The target, a putative nitroreductase TM1586 domain-containing protein from Spirochaetales: MQEYYDQIFRRKSFHRFTKPFKSLTAEQLAQIELCFSTVKPLVEDIRTLLRIVPISQTSCRQGEYALLLYSERKQGYAQNIGYIGEQLDLFLAKENIGACWYGMGRPKEREYEGLHFVCMLCIANQDGDSFRTKENSLNRLEIPEMWEGEGRGDLACVVRLAPSACNTQPWLMVQQGDVLLVHRVFRKRGIIPPSLVSYYQSMDIGIFLLFLELALEHATTKYCRTLYMEDQKDERSVLTARYILQK

The starting minibinder, 67 residues long: MTLDQRIIAIGWRLRRLFAALGAFFVFWKDEDGDFFFQHEDIPLTDEMRTLLTRLLAKAQEHAERRR

Structure prediction before any mutation:
């Protein structure tokens, strides 16, 4: 998964897919299944499952296929799905398959093989020049708005690029020397149903942690991670992870 | 208030009308600075249609200014 660092700068949220696009081939779909079978989980011992279905079998009206992510509802499952699903998103960017986390998307089957639907991505082939470059600016929080502390601008400039539900960016990094404290925070950005806020924020934290670990690995910074799996806490600020940097 | 803040304010008014019907939508400014929404498929009242039309018009105005 270390190869996905460069894709952080290429990925984008394809809210619209440029037409015409070639249909995804059976080989491409098989490669997505293979990618999923080798993902690194955030939380061990949570069963997850990917279903790839035509987009018409969902409530989403964009793209060609949906990647439906199912999980056991064990503690930390939403953060785990965000962490896993973002690996798929970066793999898709590597393969020039446009993708978008589609938060309001719903499948026909909310349960499958004893697992519960969590979230989906919609996908379609796109031209390689449809993706981003490092020169593209993004509407993201500036570093001082999401990162407290100095000396690791190399990490901050990467993790600020992480996607989030409705671009809410519900994270705050508090750096204290060699300790990184990742908080899930409420931000009044966009309109999200109140009953779903903490759920989407938990998945967003999983995405953020994947970006952070890719940035740390790129910087050859070793670390020890502790997870605080507070998915269901409905508070304005919740500590979710601590990284102790080594070296 | 900025144009962005005015757009969000219209969105909050529309949200209250959706909630009164037991329905939801999401509305946000994406990574490119464009406004998007996703909503449950329900019959819209005239007031809801009026607010949605105003919201989309403001979002279009915002997009045109960026060009």

The site consisted mostly of target loops. It included a basic patch (R11, R132, R140), polar residues (H15, N139, N167) and nonpolar surfaces (M104, I191, P193). The binder met these with its first helix, two strands and neighbouring loops.

All structures and binding effects here came from computation, not measurement. Each design was made from, and compared with, the best one so far, called the template.

## Design 1: L56E

Binder L56, in the second helix, had no steady contact with the target. When it came to L56E, predicted binding got much worse. No reliable pose emerged. The contacts did not explain this, but a charge may have disturbed the binder's own packing.

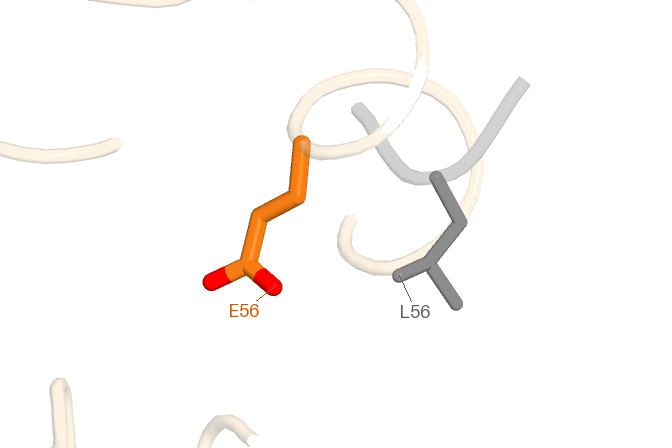
L56E laid onto the template's pose, old side chain gray and new orange, with no target residue (otherwise blue) close enough to draw. Throughout, dashed lines are the polar contacts of just the one model drawn; the discussion ignores those that don't recur across predictions.

## Design 2: V26F

Binder V26, in the first strand, rested against target M104 and C166. The thing to know about V26F is that it greatly weakened the modelled interaction. The binder could not be placed with confidence, perhaps because the ring was too large for a space that suited valine.

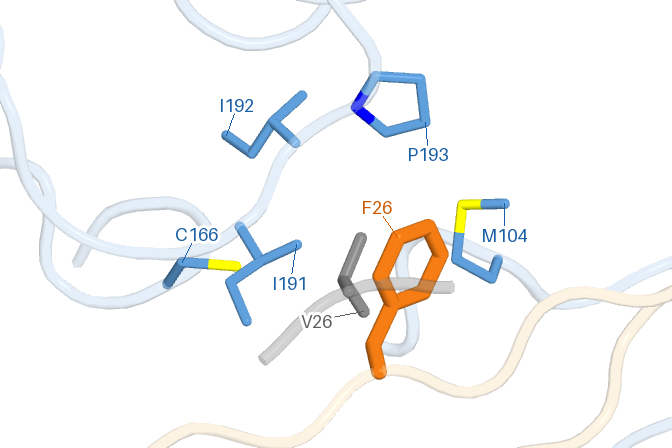
V26F with target M104, C166, I191, I192 and P193.

## Design 3: K29T

Binder K29, also in the first strand, hydrogen-bonded through its backbone to target N167. The K29T variant was predicted to be a weaker binder than the template. Its pose was uncertain. Threonine offers the same backbone groups, so that bond alone did not explain the loss.

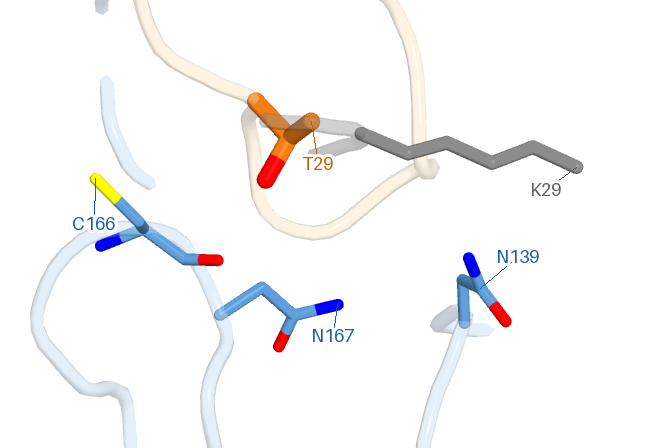
K29T with target N139, C166 and N167.

## Design 4: R15L

Binder R15, in the first helix, lay against target I191 and P194. In computed binding, the R15L variant was impaired. No dependable pose was found. Although leucine suits nonpolar neighbours, it may have lacked arginine's reach.

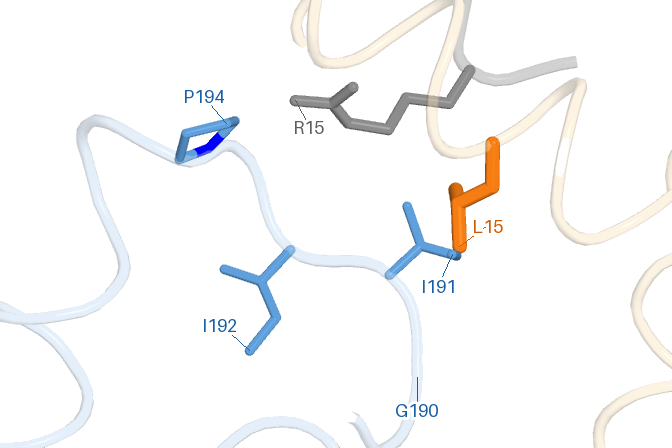
R15L laid onto the template's pose, with target G190, I191, I192 and P194.

## Design 5: D30Y

Binder D30, ending the first strand, touched target H15 and hydrogen-bonded through its backbone to target N139. Predicted affinity after D30Y was sharply reduced. The complex was poorly defined, possibly because the adjoining turn needed a small, acidic side chain.

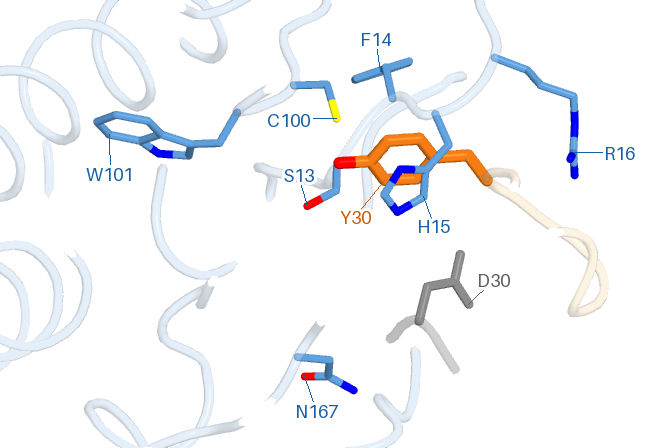
D30Y laid onto the template's pose, with target residues including S13, H15 and N167.

## Design 6: E31K

Binder E31, in the loop between the strands, formed salt bridges with target R11, R132 and R140. It also hydrogen-bonded to the target backbone at S13 and N139 and touched target L138. The E31K variant was expected to associate far less readily than the template. It had no convincing pose, and the basic patch probably repelled the lysine.

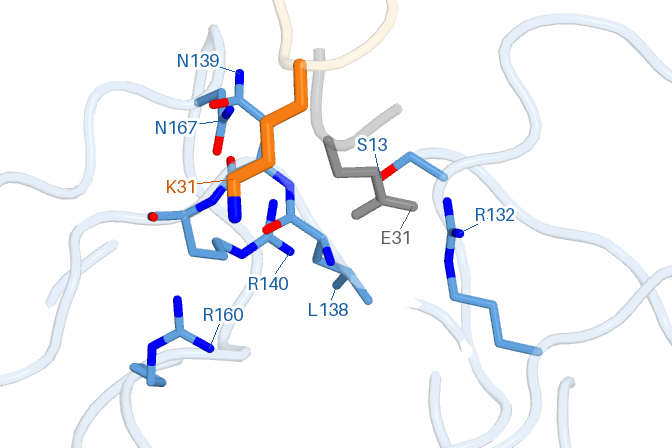
E31K laid onto the template's pose, with target residues including S13, R132 and R140.

## Design 7: G33Q

Binder G33, opening the second strand, only grazed target N139. With G33Q, modelled binding got much worse. The binder's placement was unreliable. Glycine allows backbone angles that other residues resist, and the turn may have depended on them.

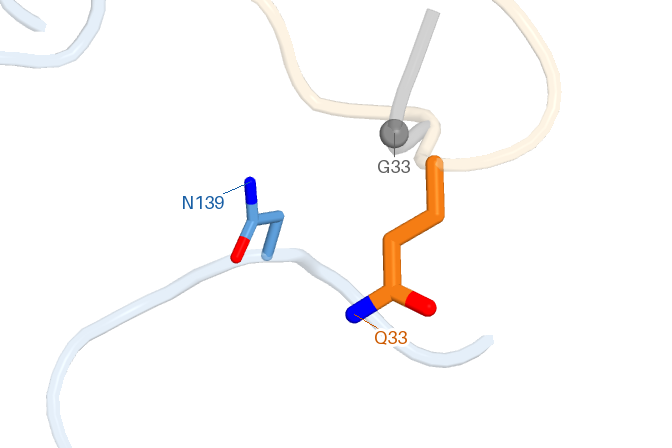
G33Q with target N139.

## Design 8: W28V

Binder W28, in the first strand, pressed against target H15 and C166. The W28V edit greatly weakened the predicted interaction. No clear arrangement emerged, and valine was probably too small to cover the surface that tryptophan had.

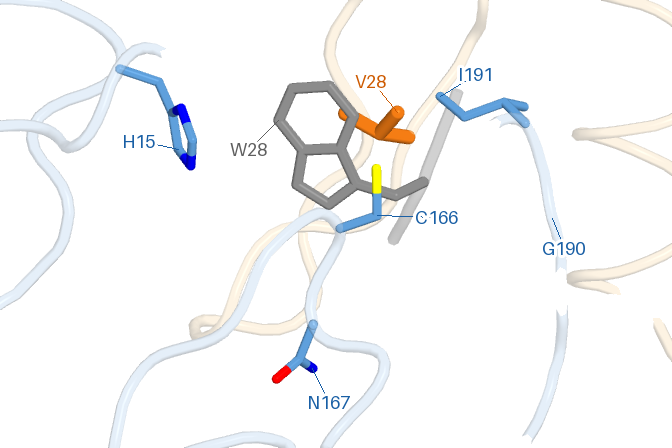
W28V with target H15, C166, N167, G190 and I191.

## Design 9: D30Q

D30Q replaced the binder aspartate that contacted target H15 and N139. This variant was computed to be a far weaker binder than the template. Its pose was unresolved. Since both glutamine and tyrosine fared poorly, aspartate's short length, its charge or both probably mattered.

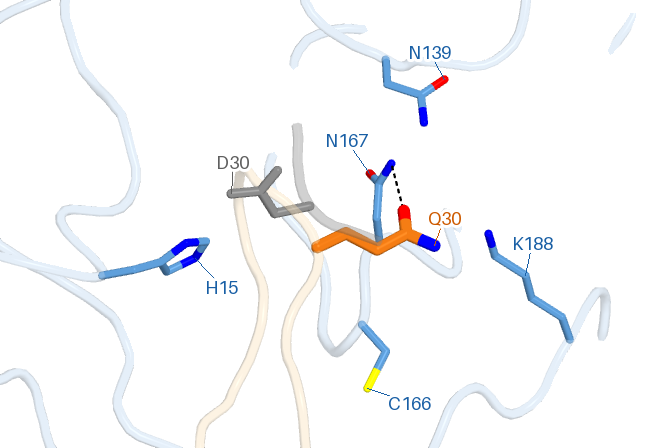
D30Q with target H15, N139, C166, N167 and K188.

## Design 10: E31T

E31T put a short, neutral residue where the binder's glutamate had paired with the target's arginines. Binding-wise, the variant was predicted to be severely impaired. It yielded no trustworthy pose. Removing the negative charge thus seemed costly even without reversing it.

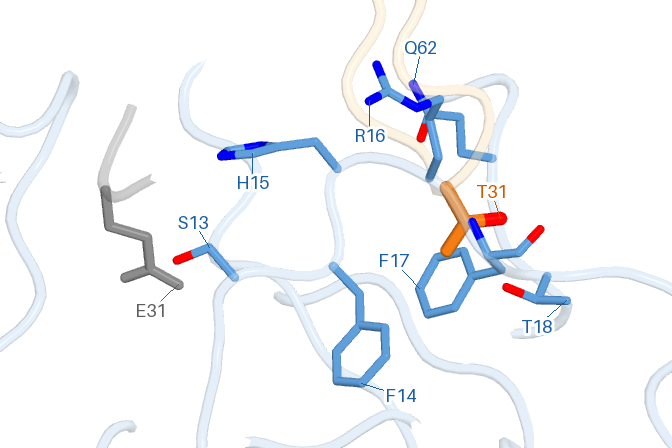
E31T laid onto the template's pose, with target residues including S13, H15 and R16.

## Design 11: F36Q

Binder F36, in the second strand, leaned on target H15 and R16. Predicted affinity after F36Q was greatly improved, and this design became the template.

Binder Q36 still touched target H15 but no longer R16. Elsewhere, binder V26 reached target P193, binder E31 gained a hydrogen bond to target S13, and binder Q38 gained one to the backbone of target G103. Packing against target P194 and L138 was lost. A flexible amide may have suited this polar spot better than a phenyl ring, letting the strands resettle.

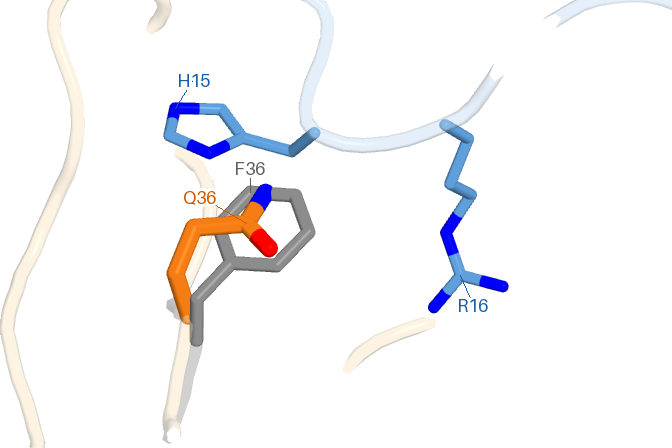
F36Q with target H15 and R16.

## Design 12: K29E

In the template, now carrying F36Q, the backbone of binder K29 still bonded to target N167. The K29E variant was expected to associate less readily than the template.

That bond survived. Binder F25 and E40 gained contacts with target I191 and M104, respectively, but binder W12 and R15 lost target I191, and binder F24 lost target M104. As with threonine, losing lysine's length or charge may have altered how the binder sat.

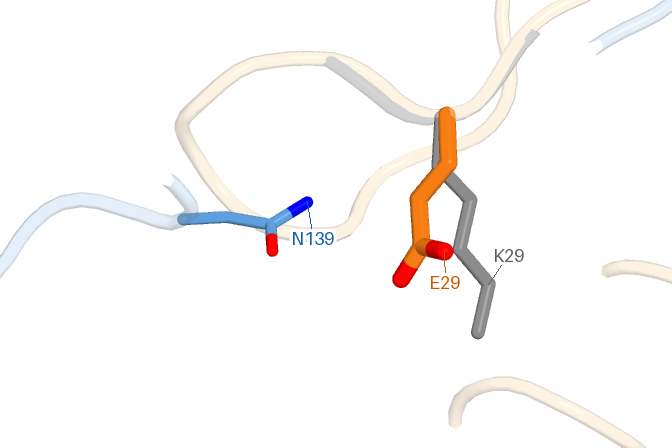
K29E with target N139.

## Design 13: L56Y

Binder L56 now just brushed target R16. When it came to L56Y, predicted binding stayed about where it was, and the template was kept. Tyrosine made the same marginal contact. Set beside L56E, this suggested that the second helix needed a bulky, uncharged residue here for the binder's own structure.

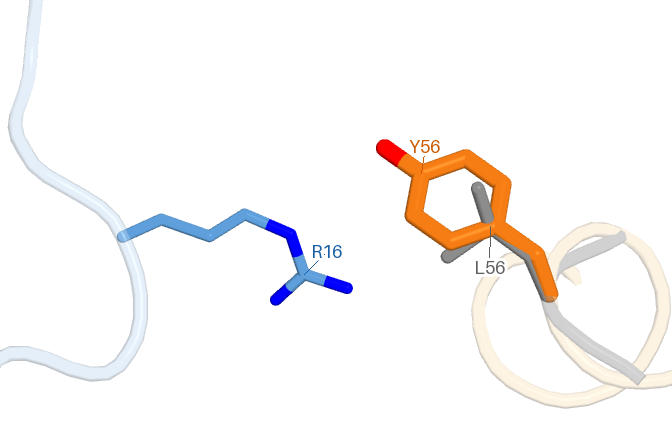
L56Y with target R16.

## Design 14: E31S

In this template, binder E31 formed salt bridges with target R132 and R140 and hydrogen bonds with target S13 and N139. The E31S edit greatly weakened the computed interaction.

Serine kept the backbone bond to target N139 and touched target L138, but made no salt bridges. The backbone pairing of binder F27 with target I191 was among the other losses, suggesting that the glutamate had helped hold the first strand in place.

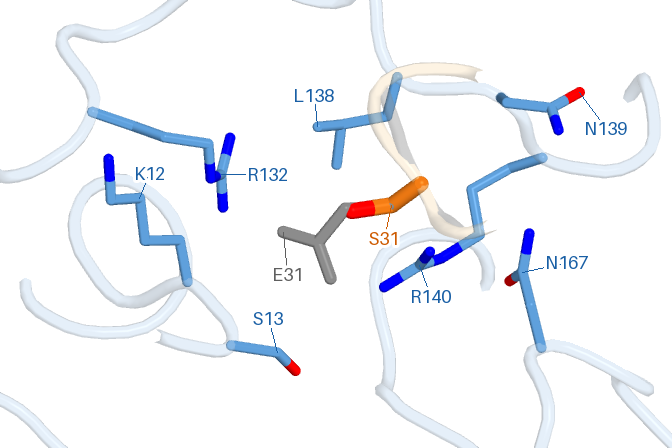
E31S with target residues including S13, R132, L138, N139 and R140.

## Design 15: E40L

Binder E40, in the loop after the second strand, made only glancing contact with target M104. The E40L variant was predicted to be a much weaker binder than the template.

Leucine packed against target M104 and R106, while binder V26, D30 and D41 lost contacts with target P193, N167 and S59, respectively. The new local packing may have pulled the rest of the interface out of position.

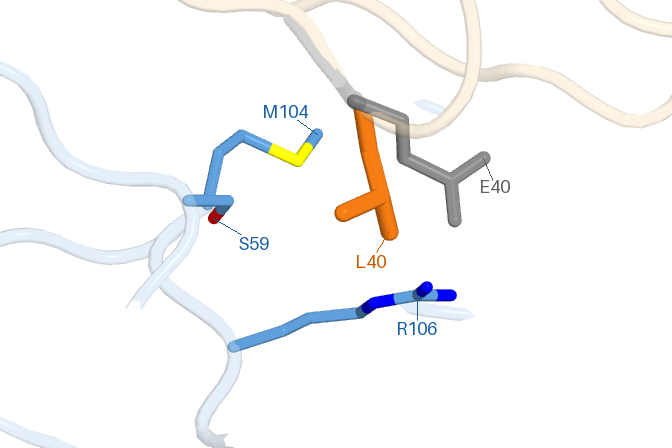
E40L with target S59, M104 and R106.

## Design 16: E31T with Q36 present

E31T again replaced the binder glutamate facing target R132 and R140, this time alongside F36Q. In modelled binding, the variant was heavily impaired. No pose could be trusted, and Q36 apparently could not make up for the missing charge.

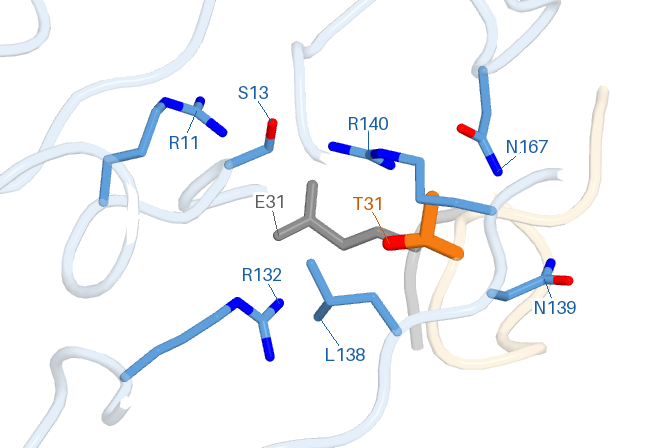
E31T laid onto the template's pose, with target residues including R11, R132 and R140.

## Design 17: K29N

K29N placed a short amide at the binder position whose backbone bonded to target N167. Computed affinity after this edit was sharply reduced. The binder's position was left in doubt. With threonine and glutamate also disfavored, lysine's side chain seemed to matter, though its contacts did not show why.

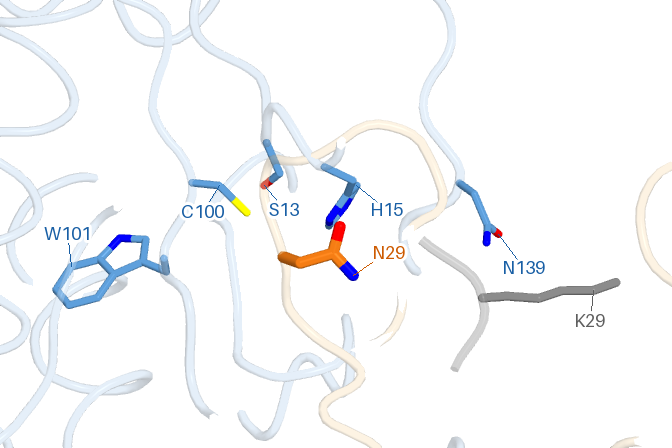
K29N laid onto the template's pose, with target residues including S13, H15 and N139.

## Design 18: F27L

Binder F27, in the first strand, packed against target I191 and paired with it backbone to backbone. The F27L variant was expected to associate more readily than the template, and took its place.

Leucine kept both contacts. Binder R15 gained target P193, while binder V26, W28 and Q38 lost contacts with target P193, H15 and G103, respectively. The smaller side chain may have fitted target I191 more comfortably, but the contacts alone did not explain the gain.

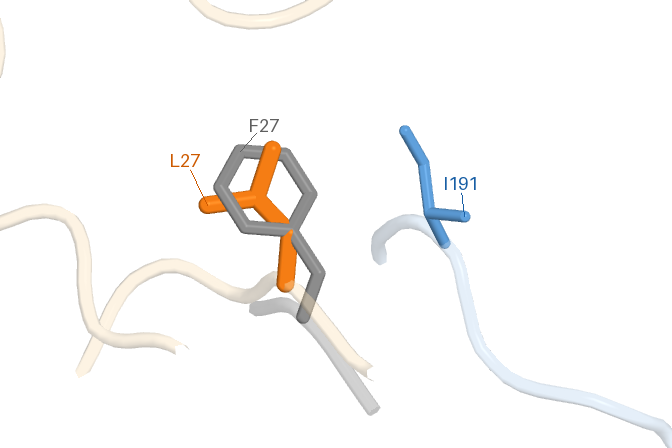
F27L with target I191.

## What the predictions favored

The best design carried F36Q and F27L and was predicted to bind far better than the start: MTLDQRIIAIGWRLRRLFAALGAFFVLWKDEDGDFQFQHEDIPLTDEMRTLLTRLLAKAQEHAERRR

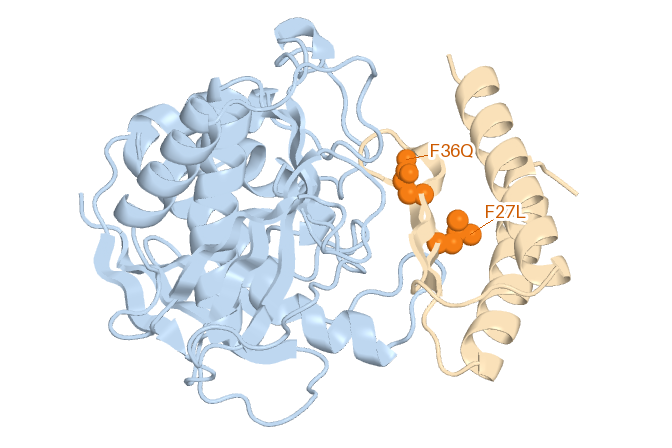
The whole final complex, target pale blue and binder pale orange, with the side chains from F27L and F36Q as orange spheres.

The predictions favored a binder whose first strand made backbone hydrogen bonds to target I191, N167 and N139, followed by a glutamate at binder position 31 facing the basic patch around target R132. Along that strand they preferred compact valine at 26, leucine over phenylalanine at 27, broad tryptophan at 28, lysine at 29 and short, acidic aspartate at 30. Elsewhere in the binder, they favored a long arginine at 15, glycine at 33 and polar glutamine at 36, beside target H15.

They disfavored removing the charge at binder position 31, adding bulk at 26, 30 or 33, shrinking 28, and placing glutamate at 56, where leucine and tyrosine served about equally. They also disfavored leucine at 40, where added nonpolar contact came with losses across the rest of the interface.